The target was a bacterial peptidyl-prolyl cis-trans isomerase.

Target sequence: MYKFLVIILIALSFAACKKEEKAQKQEVTPAKPAQLKEIQIPDNVMTTDSGLQYIVLEEGNGVQPQKGQEVSAHYTGMLMSGKKFDSSYDRNEPIVFHVGVGEMIPGFDEGVFTMKTGEKRRLFIPSNLAYGEGGIPGVIPPNATLVFDVELVAVKQ

Starting nanobody sequence: QVQLVESGGGLVQAGGSLRLSCAASRSSLRIVTMGWYRQAPGKQRELVADILGESSTNYADSVKGRFTIARDNAKNTAYLQMNSLKPEDTAVYYCNAVLALSPQPNLWGQGTQVTVSS

The two are predicted to dock like this:
């Protein structure tokens, strides 16, 4: 007798939880004001042996550069706060450099070196692959992780 | 290879004004930030003002409301308007530029003397 009453009570409790959960998913939240949004490193981030992290935003179908080749890339550089500190798009001119030979900060150099022409990536560059404990006063805080959206535009053969 | 050239320093009476200029020697540089530091005799070099991009400015507390930094990105030139000058502003003023993505990001000028007499 008492075992059947307990089973019925559990079943009713379970149904109420499902109804409440579905109602919560349909609730409308207020629109958030437009502001600078803090950047989060996603759970599916790729991590290289150096500690460079990245996600592929758009796959490329071209060539991958060889060490020392001249490349052109578009980029937008941001702090983890979302504050932009530089962008090649603001100048309508890609950056041109020789990849894999230390012309750029290590994380940016590695990131571009492993891309294919036409690829877009978001790089998360830990401070040891960027500007370290010193940062750049007024621009890059000490120990800052940098975020770069990068497009590899061309590899010069 | 890239040089920063300061100008506009000199001798001025307290309460006076000066305008410093700093020009990069090449126009193709990817300069993120331009700014001014100063060093008085026997003191450490200190930030005076800098500007990120076109309009994101930062000032030392000692110069707020008296100094204004501006930048002409087409000329790779920064300007420091110094008003209501005090004897305590006497120093060598150094231009600084931060280069995009460079492992050695800081470029420095040779400095220009500002002397404020009482």
């Amino acid at each position: 007798m008492y075992k059947f009453l307990v089973i019925i009570l559990i079943a009713l409790s379970f149904a109420a939880c499902k109804k409440e959960e579905k109602a919560q998913k349909q609730e409308v939240t207020p629109a958030k004001p437009a502001q600078l949004k803090e950047i989060q490193i996603p759970d599916n981030v790729m991590t290289t042996d150096s500690g460079l992290q990245y996600i592929v935003l758009e796959e490329g179908n071209g060539v991958q550069p060889q060490k020392g080749q001249e490349v052109s890339a578009h980029y937008t550089g941001m702090l983890m706060s979302g504050k932009k500190f530089d962008s090649s798009y603001d100048r309508n001119e890609p950056i041109v450099f020789h990849v894999g030979v230390g012309e750029m900060i290590p994380g940016f150099d590695e990131g571009v070196f492993t891309m294919k022409t036409g690829e877009k990536r978001r790089l998360f560059i830990p401070s040891n692959l960027a500007y370290g404990e010193g940062g750049i006063p007024g621009v890059i805080p000490p120990n800052a992780t940098l975020v770069f959206d990068v497009e590899l535009v061309a590899v010069k053969q | 290879q890239v040089q920063l050239v300061e100008s506009g320093g000199g001798l001025v009476q307290a309460g006076g004004s000066l305008r410093l200029s700093c020009a990069a020697s090449r126009s193709s540089l990817r300069i993120v930030t331009m700014g001014w530091y100063r060093q008085a005799p026997g003191k450490q070099r200190e930030l005076v003002a800098d500007i990120l991009g076109e309009s994101s400015t930062n000032y030392a507390d000692s110069v707020k409301g008296r100094f204004t930094i501006a930048r002409d990105n087409a000329k790779n030139t920064a300007y420091l308007q110094m008003n209501s000058l005090k004897p305590e502003d006497t120093a060598v003023y150094y231009c600084n530029a931060v280069l995009a993505l460079s492992p050695q990001p800081n470029l420095w000028g040779q400095g220009t003397q500002v002397t404020v007499s009482s």

All structures and effects on binding described here came from computational prediction, and none was measured at the bench.

### Variant 1: V32F+L101V+S102Y

The predicted effect of V32F+L101V+S102Y on binding, judged against the starting nanobody, was a reduction. In CDR3, L101 had nestled among target Y75, M104, I105, F108 and F148, while the S102 backbone hydrogen-bonded to target Y131. V32 in CDR1 had rested on target D86. The variant could not be placed reliably. Valine may have been too short for that hydrophobic pocket, though either new aromatic could also have interfered. The starting design remained the incumbent, meaning the best so far.

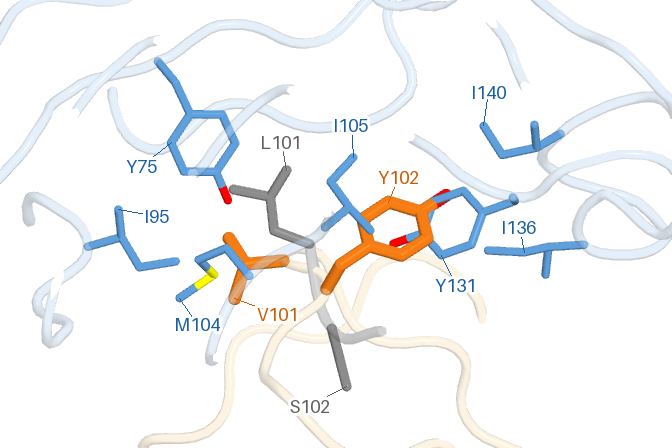
L101V and S102Y overlaid on the earlier pose, with old side chains in gray, new ones in orange, and target residues including Y75, I105 and Y131 in blue. Dashes in these pictures mark polar contacts in a single prediction; some don't hold up in repeat predictions, and the text doesn't count them.

### Variant 2: R30K+V32R+P105L

With R30K+V32R+P105L, the modelled complex seemed far more loosely bound. R30 in CDR1 had formed a salt bridge with target E93 and a hydrogen bond to the target P94 backbone, and P105 in CDR3 had lain against target Y131 and I136. An arginine near target D86 looked attractive on charge alone, but no dependable pose emerged to show such a pairing.

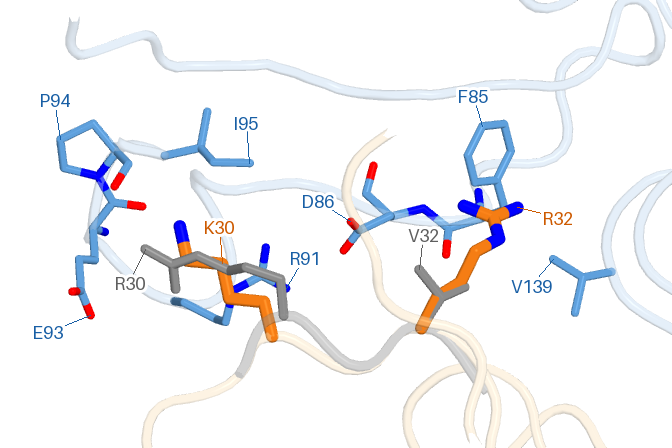
R30K and V32R superimposed on the earlier pose, near target D86, R91 and E93.

### Variant 3: R30Q+P105L

For R30Q+P105L, predicted binding was lower. Glutamine lacks the charge for the salt bridge to target E93, and leucine gives up the backbone restraint that proline had supplied beside target Y131 and I136. Either could have mattered, but the placement was too uncertain to tell.

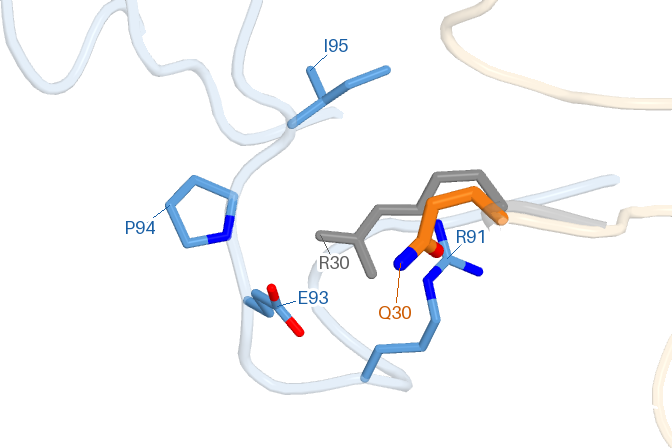
R30Q laid onto the earlier pose, with target R91, E93, P94 and I95.

### Variant 4: V32N+L52I+S56Y

As a result of V32N+L52I+S56Y, a great deal of predicted affinity was lost. V32 had touched target D86 and L52, in CDR2, had leaned on target F85, whereas S56 had no consistent partner. Added polarity at 32 or altered branching at 52 might have spoiled the fit, although there was no trustworthy pose to check.

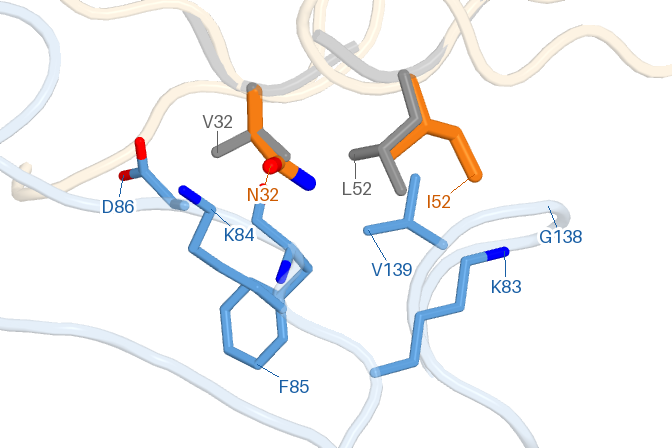
V32N and L52I overlaid on the earlier pose, beside target F85, D86 and V139.

### Variant 5: L101E+P103H

The L101E+P103H variant was compared with the incumbent, and its computed binding was judged far worse. P103 in CDR3 had rested on target E103 and M104, and L101 had occupied the hydrophobic pocket. No convincing arrangement was found. Burying a carboxylate among nonpolar side chains is costly, making L101E the likelier culprit, though it was not tested alone.

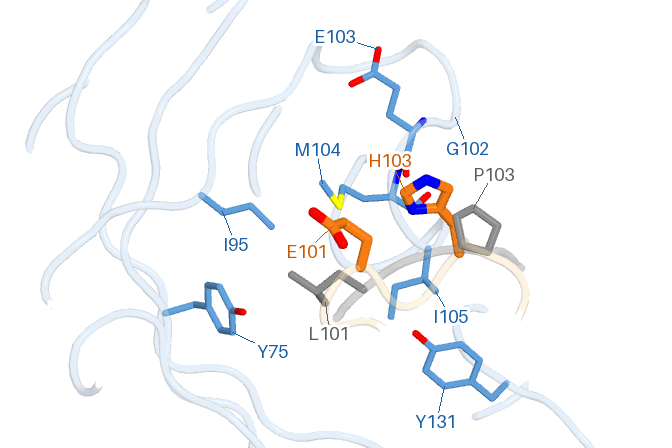
L101E and P103H superimposed on the earlier pose, with target Y75, E103, M104 and I105.

### Variant 6: V98T+L101P+S102R

V98T+L101P+S102R appeared to impair binding in the prediction. The L101 backbone had hydrogen-bonded to that of target I105, and V98 in CDR3 had contacted target I136. Proline has no amide hydrogen and restricts loop geometry, so it may have disrupted the backbone pairing. The new contacts could not be established.

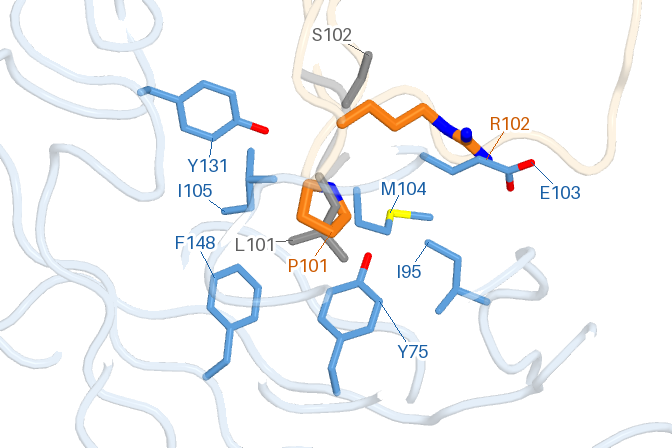
L101P and S102R, with target Y75, M104, I105 and Y131.

### Variant 7: T33N+V98L

The computed effect of T33N+V98L was a reduction in binding. L98 kept the contact with target I136 and also reached V139. In CDR1, however, N33 only grazed target V139, where threonine had packed, and binder R30 lost its hydrogen bond to target P94. The extra reach of leucine apparently did not offset those losses.

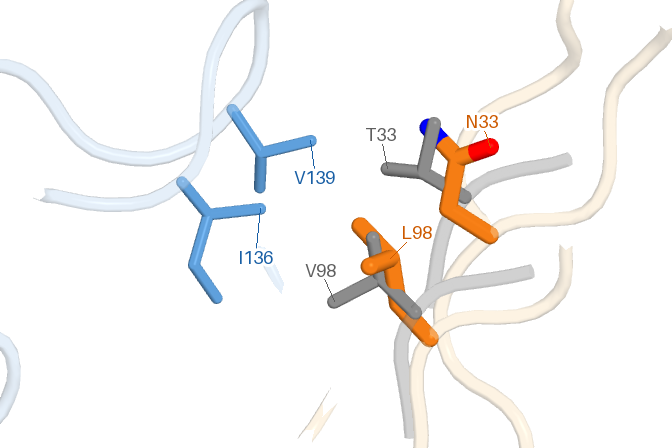
V98L and T33N beside target I136 and V139.

### Variant 8: S56Q+P103N

With S56Q+P103N, the predicted complex seemed far more tightly bound. Proline had simply rested on target E103 and M104. N103 kept the M104 contact, hydrogen-bonded through its side chain to the target G102 backbone, and paired its own backbone with that of target E103. Exposed loop backbone suits such a polar partner, and replacing proline frees an amide hydrogen. Position 56 had no consistent contact before or after, so P103N was the more plausible cause, though not an isolated one.

The nanobody also shifted. In CDR1, S28 and L29 gained packing against target I95, S28 hydrogen-bonded to the target V96 backbone, and R30 left both its salt bridge with target E93 and its like-charged neighbor, target R91. This variant became the incumbent.

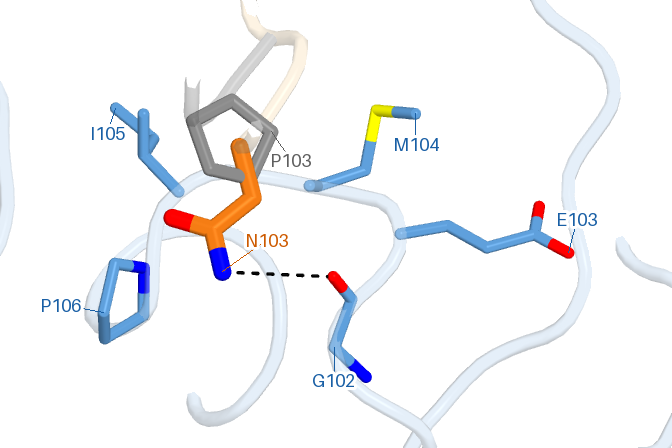
P103N with target G102, E103, M104 and I105.

### Variant 9: S28T+G53D+S102R

For S28T+G53D+S102R, modelled binding was higher. T28 preserved the hydrogen bonds to target R91 and V96 and the packing on I95, while adding contact with target E93, as might suit a residue that keeps the hydroxyl and adds a methyl. S102 had only brushed target E103 and I105 in the shifted pose, whereas R102 hydrogen-bonded to target Y131. That bond used the binder backbone, so it implied no need for a positive charge. Binder L101 regained contact with target M104, and D53 in CDR2 found no regular partner. All three replacements were carried forward.

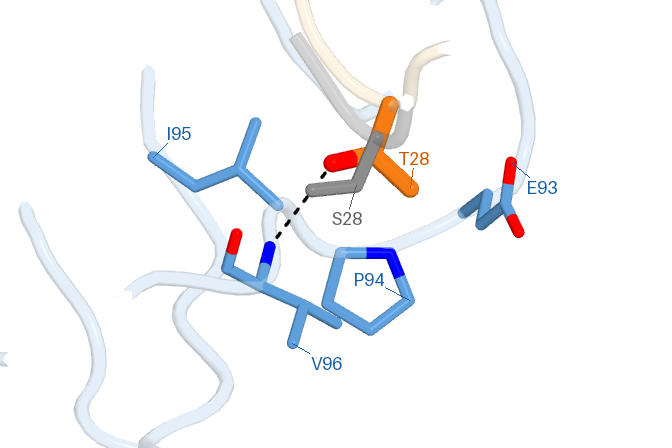
S28T with target E93, P94, I95 and V96.

### Variant 10: T28V+R102F

As a result of T28V+R102F, computed affinity was lost. Valine resembles threonine in shape and kept the packing on target E93 and I95, but without a hydroxyl it dropped the bond to target V96. F102 lost the bond to target Y131 and merely skimmed target E103, M104 and I105. Binder L101, N103 and P105 also shed contacts, suggesting that CDR3 sat less snugly.

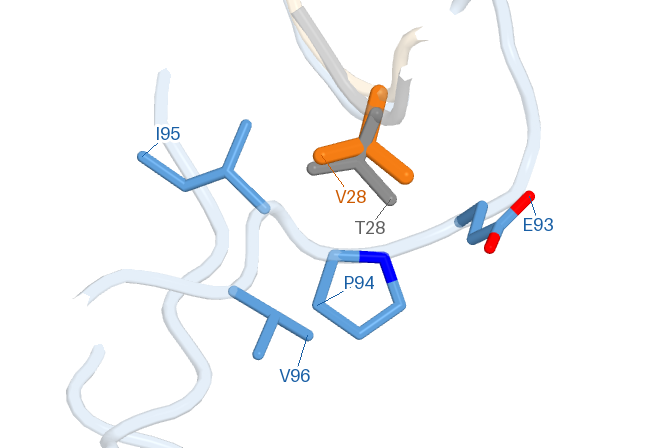
T28V beside target E93, I95 and V96.

### Variant 11: N103R+P105T

Set against the incumbent, N103R+P105T was judged about equivalent in predicted binding. R103 retained the backbone pairing with target E103 and the contact with M104, and lay against target G102 instead of hydrogen-bonding to it. T105 still touched target Y131, although binder R102 lost its bond there. This suggested that the backbone at 103 mattered more than the particular side chain. Neither replacement was kept.

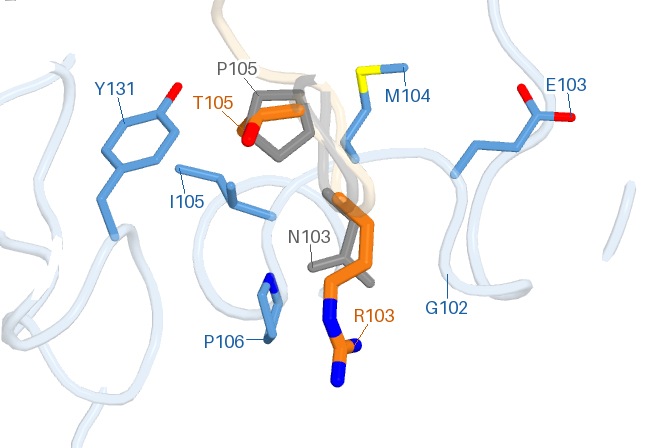
N103R and P105T with target G102, E103, M104 and Y131.

### Variant 12: L29G+L99K

L29G+L99K appeared to impair modelled binding severely. L29 had bridged target I95 and M104, whereas glycine made only glancing contact with target R91 and I95. Position 99 in CDR3 stayed marginal near target Y131. The pose moved, costing binder T28 its bond to target R91 and binder N103 its contact with target I105. Removing a hydrophobic support while making CDR1 more flexible was a plausible cause, though the lysine may have contributed.

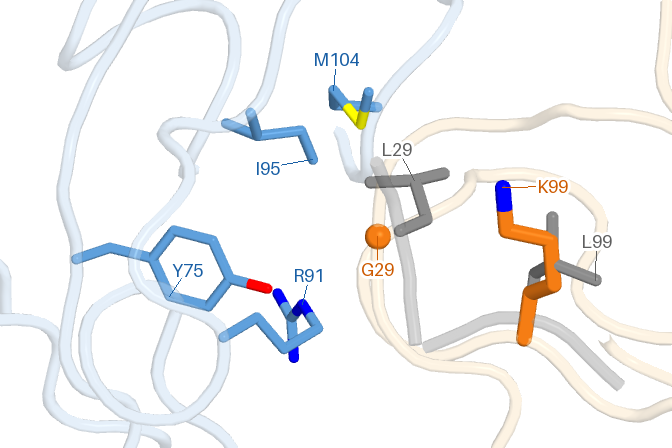
L29G and L99K with target Y75, R91, I95 and M104.

### Variant 13: L29E+R30K

The expected effect of L29E+R30K on binding was a reduction. E29 still reached target I95 and M104, but set a charge against nonpolar side chains. K30 stayed on target D86 without the hydrogen bond that arginine had by then formed to the target F85 backbone. Farther away, binder R102 and P105 lost their interactions with target Y131.

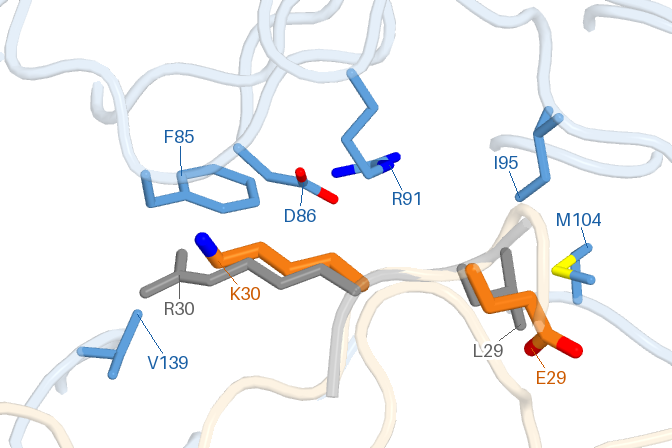
R30K and L29E with target F85, D86, I95 and M104.

### Variant 14: L52M+A100L

With L52M+A100L, the computed complex seemed more tightly bound. A100 in CDR3 had scarcely reached target D86 and Y131, while leucine packed against target D86, I136 and V139. Binder V98 and P105 also gained contact with target I136. M52, like the leucine before it, only grazed target G138 and V139, so better filling of the space at 100 was the likelier explanation. Both replacements entered the incumbent.

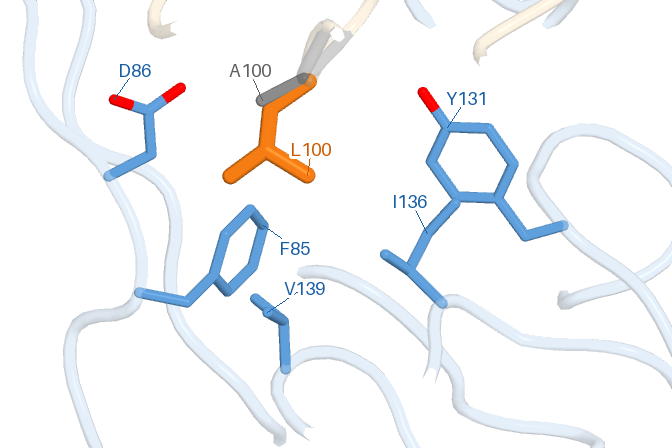
A100L with target D86, Y131, I136 and V139.

### Variant 15: V98P+L100Q+L101A

For V98P+L100Q+L101A, predicted binding was far lower. V98 and L100 had covered target I136, and L101 had filled the pocket around target F108 and F148. The replacements constrained the backbone, added polarity and shortened the pocket residue all at once. With no reliable pose, their shares of the loss were unclear.

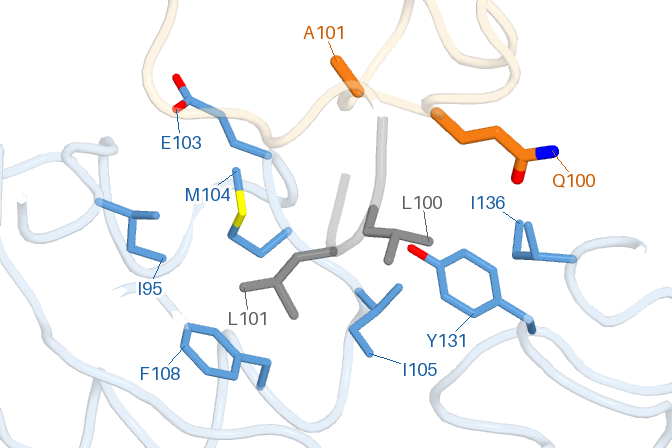
L101A and L100Q laid onto the earlier pose, with target M104, I105, F108 and I136.

### Variant 16: R30K+L99V+P105G

As a result of R30K+L99V+P105G, modelled affinity was lost. This time K30 kept both the bond to target F85 and the contact with D86, so lysine could serve there. V99 lost only a faint touch on target Y131, but G105 gave up the packing on target Y131 and I136. Binder L100, R102 and N103 also lost interactions, consistent with a slacker CDR3, although M52 gained contact with target G138.

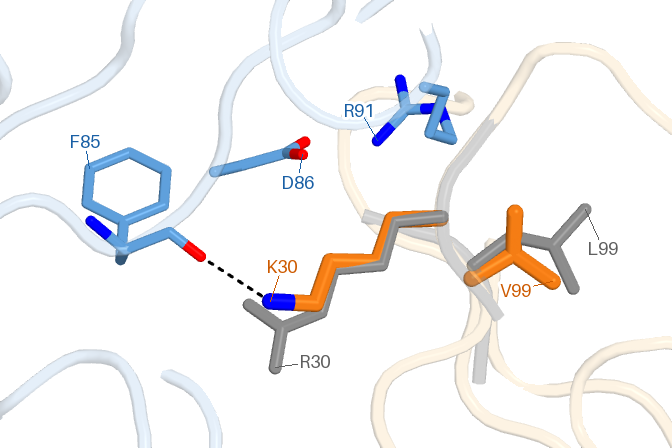
R30K and L99V with target F85, D86 and R91.

### Variant 17: T28A+V98L

T28A+V98L appeared to impair predicted binding. A28 still lay against target E93 and I95 but, like valine, could not hydrogen-bond through its side chain to target V96. L98 stayed on target I136, while binder L100 moved from target I136 and V139 to F85 and Y131, perhaps through crowding. Binder R102 also lost its bond to target Y131.

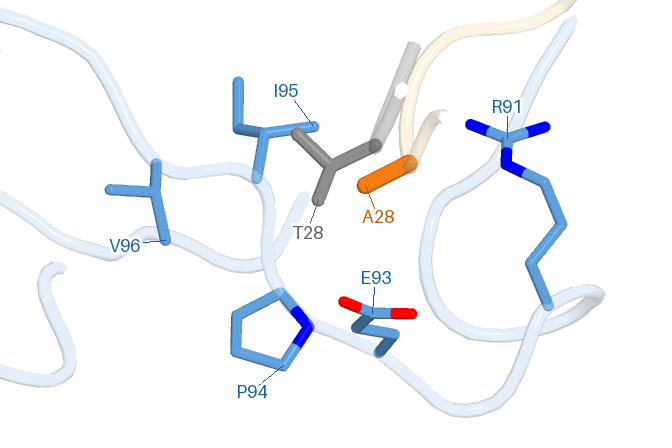
T28A with target R91, E93, I95 and V96.

### The resulting design

Variant 14 was the best overall, with far better predicted binding than the start and a confidently modelled interface. It carried S28T+L52M+G53D+S56Q+A100L+S102R+P103N.

Final sequence: QVQLVESGGGLVQAGGSLRLSCAASRSTLRIVTMGWYRQAPGKQRELVADIMDESQTNYADSVKGRFTIARDNAKNTAYLQMNSLKPEDTAVYYCNAVLLLRNQPNLWGQGTQVTVSS

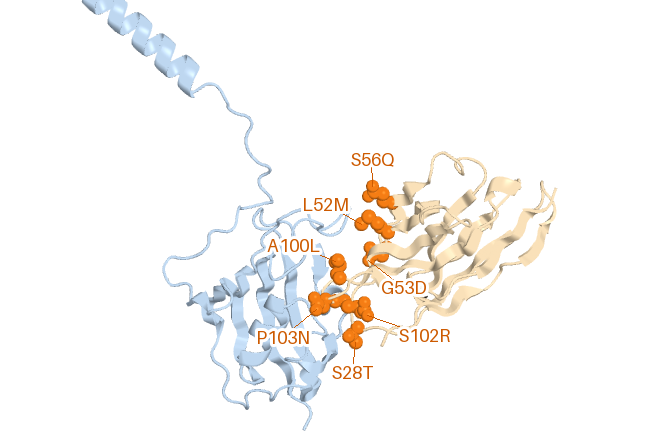
The whole final complex, with the target in pale blue, the binder in pale orange, and side chains that differ from the start as orange spheres.

### What the target wants

The predictions favored a hydrophobic CDR3 core: leucine at 101 in the pocket of target Y75, M104, I105, F108 and F148, with binder V98, L100 and P105 gathered around target I136. Backbone hydrogen bonds framed that core, from binder 101 to target I105, 102 to Y131, and 103 to E103. Asparagine and arginine both supported the last of these.

In CDR1, they favored a small hydroxyl-bearing residue at 28 for the target V96 backbone, leucine at 29 across target I95 and M104, and arginine at 30 beside target F85 and D86. Binder R26 formed a salt bridge with target E93 but was never varied, and CDR2 made little direct contact in the end.

They disfavored variants that shortened, charged or put proline at 101, put glycine at 29 or 105, charged 29, removed the hydroxyl at 28, or enlarged 98 to leucine. Because every variant combined replacements, each of these single-position preferences remains an inference.